# Residue replacements in a nanobody designed against an Actinomycetes methyltransferase

The target was a methyltransferase family protein from Actinomycetes, possibly a single domain of it.

Target sequence: MASPRLTAAVNALPLTAGMRVLEIGGAPGTAARLVARRIQPGGHILINDRSACGVALTERRCATDIADGVLSVRCVAAEDFVLEPGEQPYDLAFAVRVGALDGRHPDAGIRARNRLRAALAPGAPLYVDGTRTEP

Starting nanobody, numbered sequentially along the chain: QVQLQESGGGLVQPGGSLRLSCAASGRTFSSEVESWFRQAPGKEREFVAVAIYGSGKTFYADSVQGRFTVSRDDAKNTVYLQMNSLKPEDTAVYYCAITKSPPFARREKYWGQGTQVTVSS

Folding the sequences together gives this model.
Amino acid sequence: MASPRLTAAVNALPLTAGMRVLEIGGAPGTAARLVARRIQPGGHILINDRSACGVALTERRCATDIADGVLSVRCVAAEDFVLEPGEQPYDLAFAVRVGALDGRHPDAGIRARNRLRAALAPGAPLYVDGTRTEP
Amino acid sequence: QVQLQESGGGLVQPGGSLRLSCAASGRTFSSEVESWFRQAPGKEREFVAVAIYGSGKTFYADSVQGRFTVSRDDAKNTVYLQMNSLKPEDTAVYYCAITKSPPFARREKYWGQGTQVTVSS
Repeated sequence: MASPRLTAAVNALPLTAGMRVLEIGGAPGTAARLVARRIQPGGHILINDRSACGVALTERRCATDIADGVLSVRCVAAEDFVLEPGEQPYDLAFAVRVGALDGRHPDAGIRARNRLRAALAPGAPLYVDGTRTEP
Repeated sequence: QVQLQESGGGLVQPGGSLRLSCAASGRTFSSEVESWFRQAPGKEREFVAVAIYGSGKTFYADSVQGRFTVSRDDAKNTVYLQMNSLKPEDTAVYYCAITKSPPFARREKYWGQGTQVTVSS
């Protein structure tokens, strides 16, 4: 069950069908499952999270969405994220309660935003805790 | 293109076992997801199992956890679903599916034709 904060953060996102969405620190997938429904048909959400345990839990909880091809999970820290060969840029990225992006760790935030800028399509927004910010 | 063919279905007694095979052609990337779904008469198609290519991680619906096992033979480009301790509620047409991951291009999902599994006394 999604918390009021998480639900509000997802509701603030300008989601449309067909979007490619990146969630930073998205384990265990609660927000991503809400997003996945709102970007169908044709959309996809990738969750990245640095926690191997968090990724494993996300894969178990989201197994149906992974089988359907609407959700994928990658174990990587935001500051190390890169597009894989052939991977298309993302139309929107968001994070909820991620220390690298919420001002608690400014140096890590700079590195993560540099990585996100390279992973996002031109003009694609980043949302941190429901508020649009610069990647 | 990916083409899928299931086999191994049939009639089996409760408590029995079957192994379904899904032969695939045209597989291309480690980002592919291989899965099994089933559809009982009058019901919507439901998730059974998924195998993530590359990592080998597998996940199952709660209703089959501990009884069904996914495996694969990459040399034969074939995925298997081992079904043990079968129950009448497992009666369904079983479909295999391969999904090419949208992170790389666009989502493409390929389905087999299905194989009937009937569990009855």

All structures and binding changes here came from a model's predictions of each variant's interface, not from measurements.

## Step 1. P102V

P102, in the nanobody's CDR3, rested against target H44 and G69, and its backbone hydrogen-bonded to target R20. With valine there, predicted binding was essentially unchanged. V102 retained only the H44 contact, while nanobody T99 lost its hydrogen bond to the target's A67 backbone and P103 left H44. These contacts appeared dispensable, and the starting design remained the parent sequence.

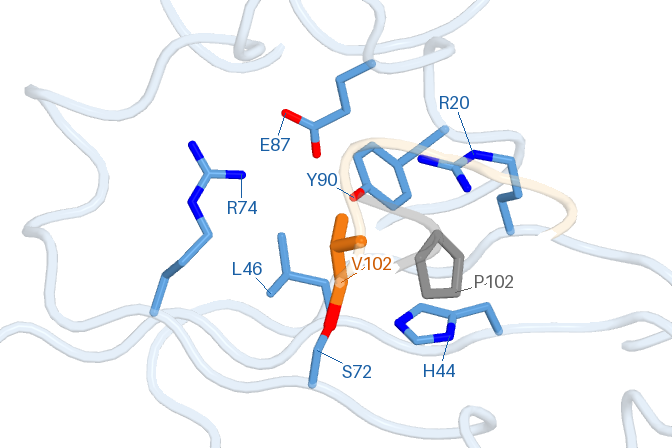
P102V near target R20 and H44, with the old binder overlaid on the new pose, the old side chain gray, the new one orange and target residues blue. Only one of the repeated predictions is pictured each time, with dashes for its possible hydrogen bonds; only those that persist from model to model count as bonds in the text.

## Step 2. S35L, F59L and F104D

In the nanobody, S35 of CDR1 grazed target A67, F59 of CDR2 lay against the target helix at E59, R60 and A63, and F104 of CDR3 contacted target E84 and E87. The variant was predicted to bind far more weakly and was discarded. It could not be placed reliably on the target. Aspartate beside the glutamates might have been repelled, but the replacements could not be judged separately.

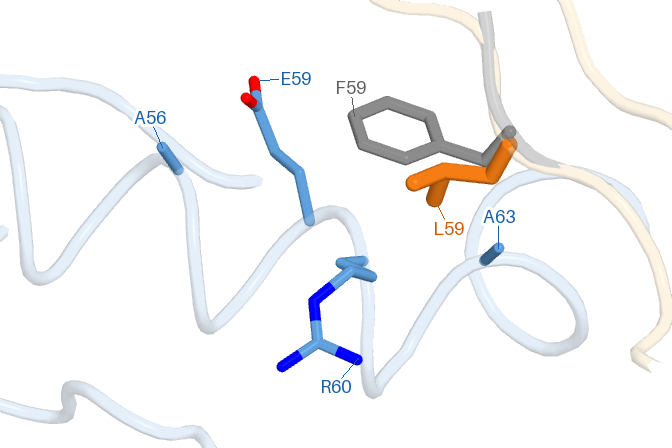
F59L beside target E59, R60 and A63, with the variant overlaid on the earlier design's pose.

## Step 3. S35Y, F59A and F104W

The same nanobody positions were changed: S35 near target A67, F59 on the helix, and F104 against target E84 and E87. This combination was a far poorer predicted binder, with no dependable pose, and was dropped. Tyrosine may have crowded A67, or alanine may have left the helix uncovered; neither possibility was isolated.

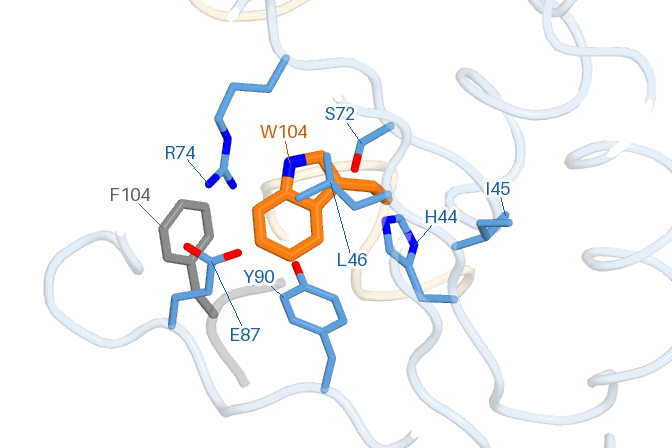
F104W near target H44, R74 and E87, with the variant overlaid on the earlier design's pose.

## Step 4. V33P, P103I and F104Y

Nanobody V33, in CDR1, touched target I66, and F104 lay against target E84 and E87. Between them in sequence, P103 contacted target H44 and E87 and made backbone hydrogen bonds to R20 and Q88. By the model, the variant was far less likely to bind, so the parent sequence stood. Its placement was uncertain. Introducing one proline and removing another could have reshaped both loops.

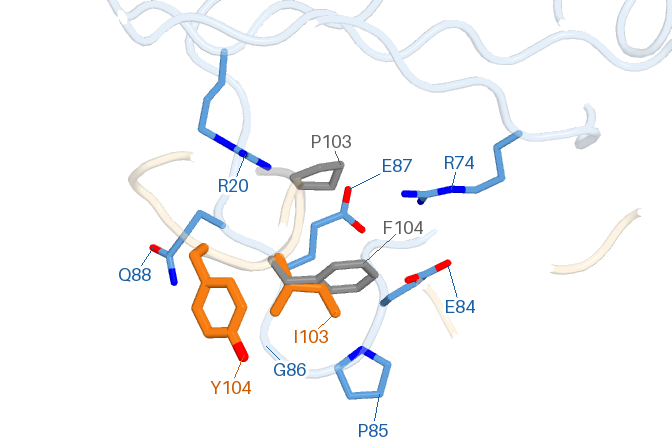
P103I and F104Y with target R20, E84, E87 and Q88.

## Step 5. P103R

Arginine alone replaced P103, the CDR3 residue that contacted target R20, H44, E87 and Q88. The variant was predicted to bind about as tightly as the parent sequence and was not adopted. R103 kept the backbone hydrogen bonds and formed salt bridges with target E84 and E87, but also pressed against target R74. Repulsion from that like charge may have offset the new attractions.

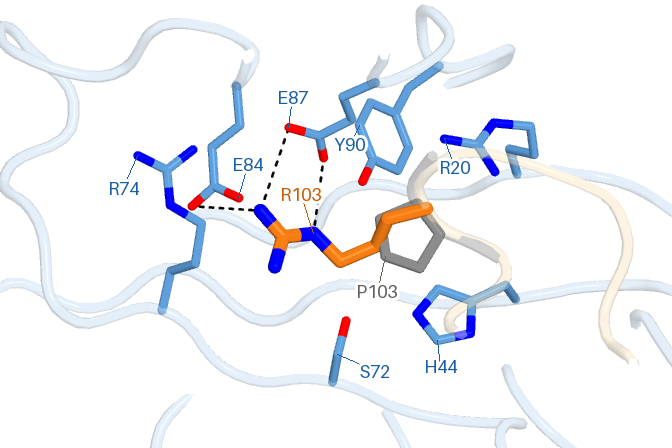
P103R among target R20, R74, E84 and E87.

## Step 6. F104T

Threonine replaced nanobody F104, whose ring lay against target E84 and E87. The replacement was predicted to diminish binding and was set aside. T104 only brushed target R20, G86 and Q88, and nanobody P102 lost its backbone hydrogen bond to R20. The small, β-branched side chain may have altered how the loop sat.

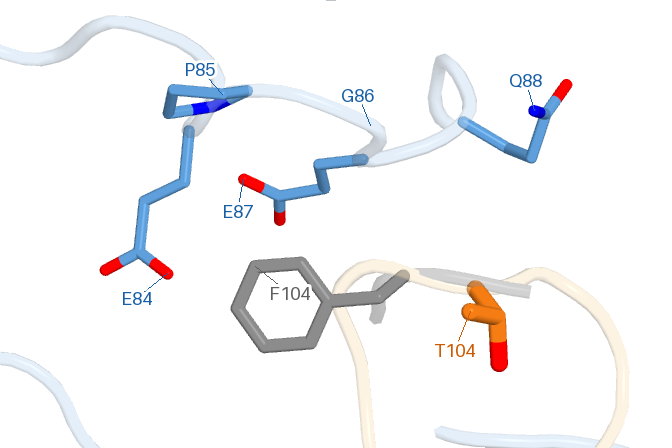
F104T beside the target segment from E84 to Q88.

## Step 7. S35R, F59M and P103Q

These replacements involved nanobody S35 near target A67, F59 on the helix around A63, and P103 against H44 and E87. Together they were predicted to diminish binding sharply, and none was kept. No trustworthy pose emerged. Position 103 had already tolerated a long polar side chain, so positions 35 and 59 were the likelier sources of the loss.

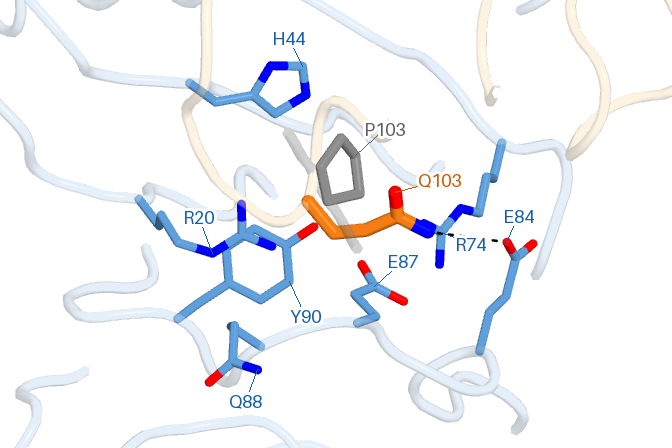
P103Q near target R20, H44, E87 and Q88.

## Step 8. F59E, P103T and R107Y

Nanobody F59 covered target E59, R60 and A63, and P103 contacted H44 and E87. R107, also in CDR3, hydrogen-bonded to target Q40 and touched G69. The result was a much poorer predicted binder and was rejected. Without a reliable pose the cause stayed open, although exchanging an aromatic ring for a negative charge near target E59 was a plausible contributor.

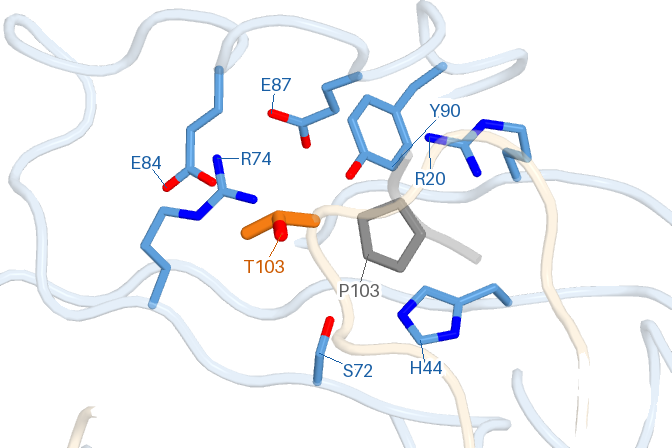
P103T near target R20, H44 and E87, with the variant overlaid on the earlier design's pose.

## Step 9. F104L

Leucine replaced the CDR3 phenylalanine that contacted target E84 and E87. By the model, the variant was about as likely to bind as the parent sequence, which was retained. Like T104, L104 made only glancing contact with target R20, G86 and Q88, so the ring's packing appeared unnecessary. This time P102 kept its hydrogen bond to target R20, suggesting that the two variants differed through loop geometry.

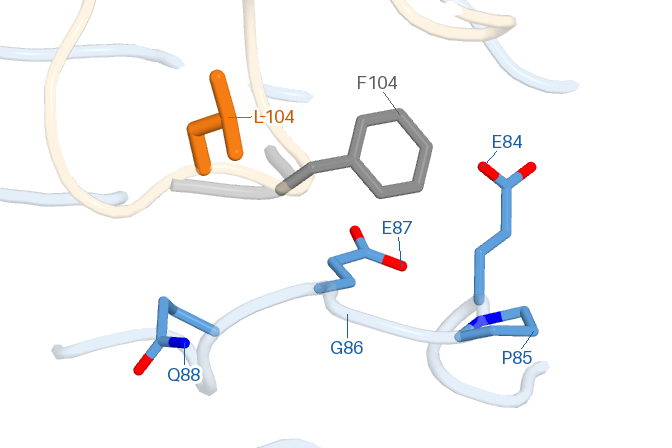
F104L with target E84, G86, E87 and Q88.

## Step 10. V50K, T99S and F104V

Nanobody V50, in CDR2, sat against target A67, while T99 hydrogen-bonded to that alanine's backbone and F104 touched target E84 and E87. Much weaker binding was predicted, and the variant was abandoned. The model found no convincing placement. A long, charged lysine would suit the nonpolar surroundings of A67 poorly, but its effect was not tested alone.

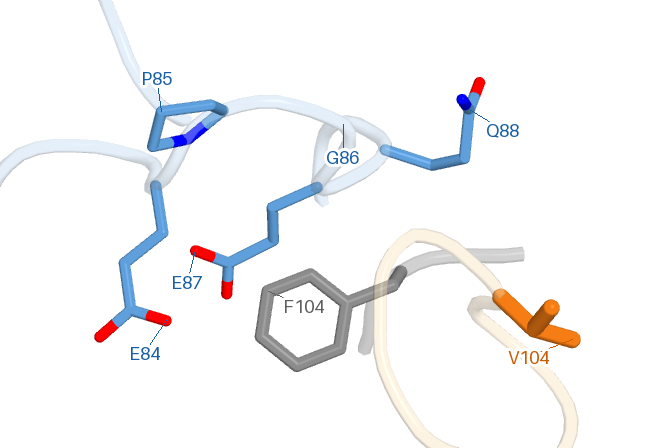
F104V near target E84 and E87, with the variant overlaid on the earlier design's pose.

## Step 11. S35T

This replacement added a methyl group to nanobody S35, which lay just within reach of target A67. The variant was predicted to bind far more weakly and was not kept. Even this small change left no dependable pose. Position 35 probably had little spare room, either against A67 or within the nanobody itself. Leucine, tyrosine and arginine there could therefore have sufficed for the losses in steps 2, 3 and 7.

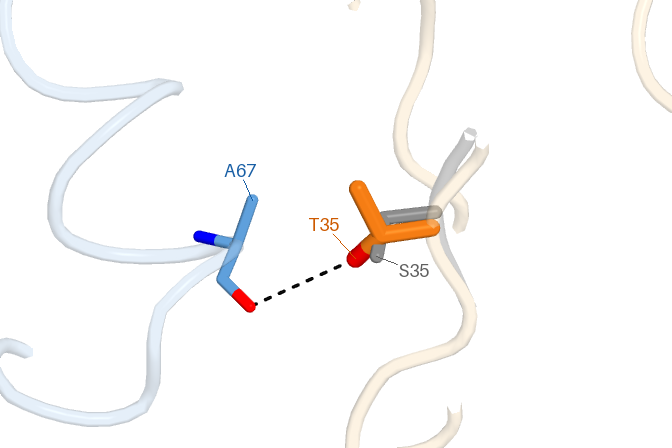
S35T beside target A67.

## Step 12. T99I, P103L and F104G

All three replacements fell in CDR3. T99 hydrogen-bonded to the target's A67 backbone, P103 contacted target R20, H44, E87 and Q88, and F104 lay against E84 and E87. The combination was predicted to boost binding greatly and became the parent sequence.

I99 settled against target G69. L103 preserved the proline's contacts and also reached target L46, whereas G104 hardly met the target. Elsewhere in the nanobody, A105 gained contact with target Q88, K109 lay against D68 and hydrogen-bonded to its backbone, and P102 lost R20 and H44. Added nonpolar packing and a more flexible loop may have improved the fit, but no single replacement could be credited.

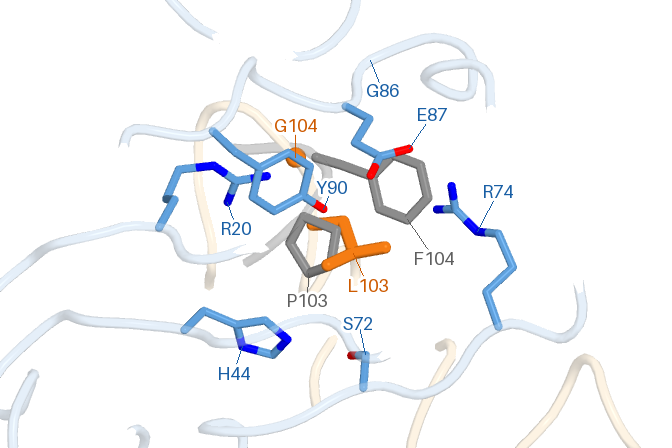
P103L and F104G near target R20, H44, G86 and E87.

## Step 13. K109F

Phenylalanine replaced K109, the CDR3 lysine that lay against target D68 and hydrogen-bonded to its backbone. By the model, this variant was less likely to bind than the new parent sequence, and it was dropped. F109 touched target D68 and G69 without the hydrogen bond, and framework residue F47 lost contact with target A63. A neutral ring probably complemented the acidic end of the helix less well than lysine.

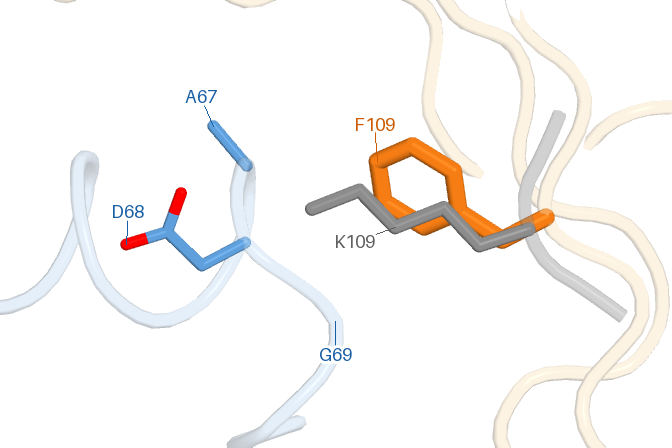
K109F with target A67, D68 and G69.

## Step 14. K109L

The same lysine, adjoining target D68, was changed to leucine. The variant was a poorer predicted binder, so K109 stayed. L109 only skimmed target A67 and D68. Nanobody F47 again left A63, and L103 lost its hydrogen bond to target R20 and its contact with E87. Both nonpolar replacements thus suggested that lysine's charge or hydrogen bonding mattered here.

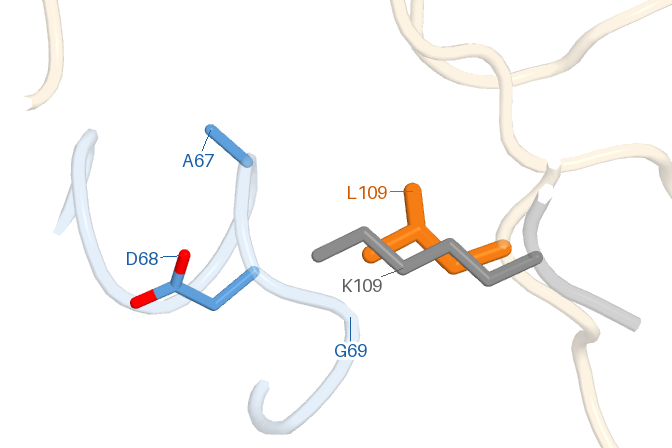
K109L with target A67, D68 and G69.

## Step 15. K57S, I99R and L103P

Nanobody K57, in CDR2, formed a salt bridge with target E59. I99 rested on target G69, and L103 contacted R20, H44, L46, E87 and Q88. The combined replacements were predicted to diminish binding and were not carried forward. S57 and neighboring S55 hydrogen-bonded to target E59, R99 still touched G69, and F47 left A63. P103 retained only R20 and H44. Reduced CDR3 packing or the missing salt bridge could have been responsible.

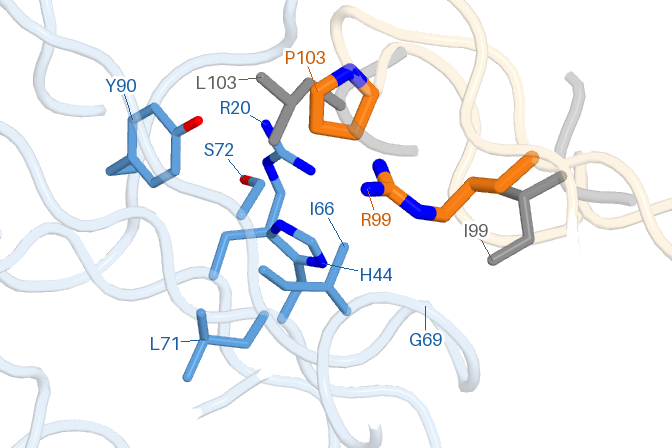
L103P and I99R with target R20, H44, I66 and G69.

## Step 16. K57S

Serine alone replaced the lysine paired with target E59. Predicted binding was about level with that of the parent sequence, which remained in place. Nanobody S57 and S55 both hydrogen-bonded to E59, perhaps compensating for the salt bridge. F47 lost target A63, and L103 lost E87 and Q88, without evident cost. The decline in step 15 therefore probably involved I99R, L103P or both.

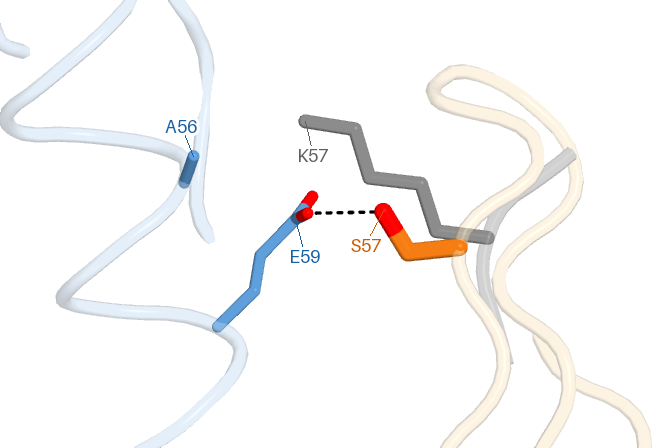
K57S beside target A56 and E59.

## Step 17. K57R

Arginine replaced nanobody K57, conserving the positive charge facing target E59. This variant was predicted to bind more tightly and was adopted. R57 kept the salt bridge and also lay against target A56, while S55 hydrogen-bonded to E59. The gain came despite the loss of F47's contact with target A63 and of the hydrogen bonds from L103 to Q88 and from K109 to D68. Because the S55 bond had also appeared with K57S, arginine's longer reach along the helix was the likelier explanation.

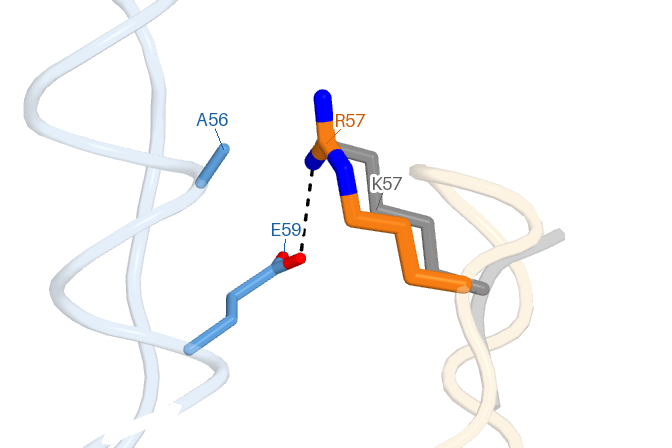
K57R beside target A56 and E59.

## The resulting design and the target's preferences

The best design carried K57R, T99I, P103L and F104G. It was a far better predicted binder than the starting nanobody, and its interface was modelled with confidence.

Final sequence: QVQLQESGGGLVQPGGSLRLSCAASGRTFSSEVESWFRQAPGKEREFVAVAIYGSGRTFYADSVQGRFTVSRDDAKNTVYLQMNSLKPEDTAVYYCAIIKSPLGARREKYWGQGTQVTVSS

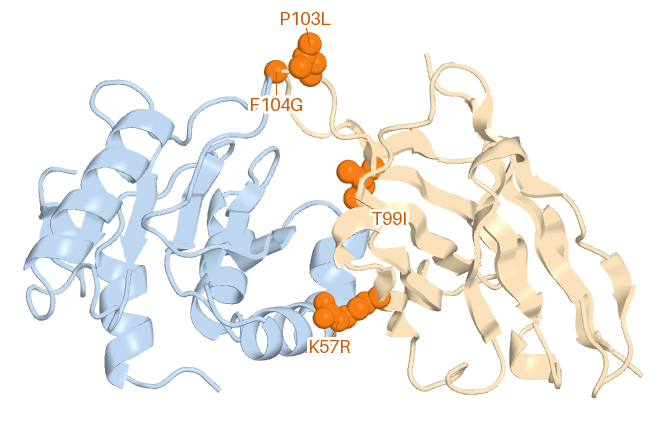
The whole final complex, with the target pale blue, the binder pale orange and side chains that differ from the start as orange spheres.

The predictions favored a binder that covered the target helix from A56 to D68 with nonpolar side chains in the middle and positive charges at either end. Nanobody S35, F37, F47 and V50 surrounded target A67, V33 and I52 met I66, and F59 lay across target E59, R60 and A63. Of these, only position 35 was varied alone, and it favored serine over even the slightly larger threonine. At the ends of the helix, arginine at position 57 best suited target E59, and lysine at 109 best suited D68, with which it formed a salt bridge in the final model.

In CDR3, the predictions favored I99, against target G69, together with L103 and G104, though only as a set. Contacts from the loop tip to the target's strands and E87 region varied between models and were not among the main final contacts, where R107 instead hydrogen-bonded to target H44 despite the nearby like charge of R20. Position 104 needed no aromatic ring, and additional salt bridges from position 103 brought no predicted gain. The changes to avoid were a larger side chain at 35, a nonpolar one at 109, threonine at 104 in the original loop and, more tentatively, a charge beside target A67 or loss of the ring at nanobody position 59.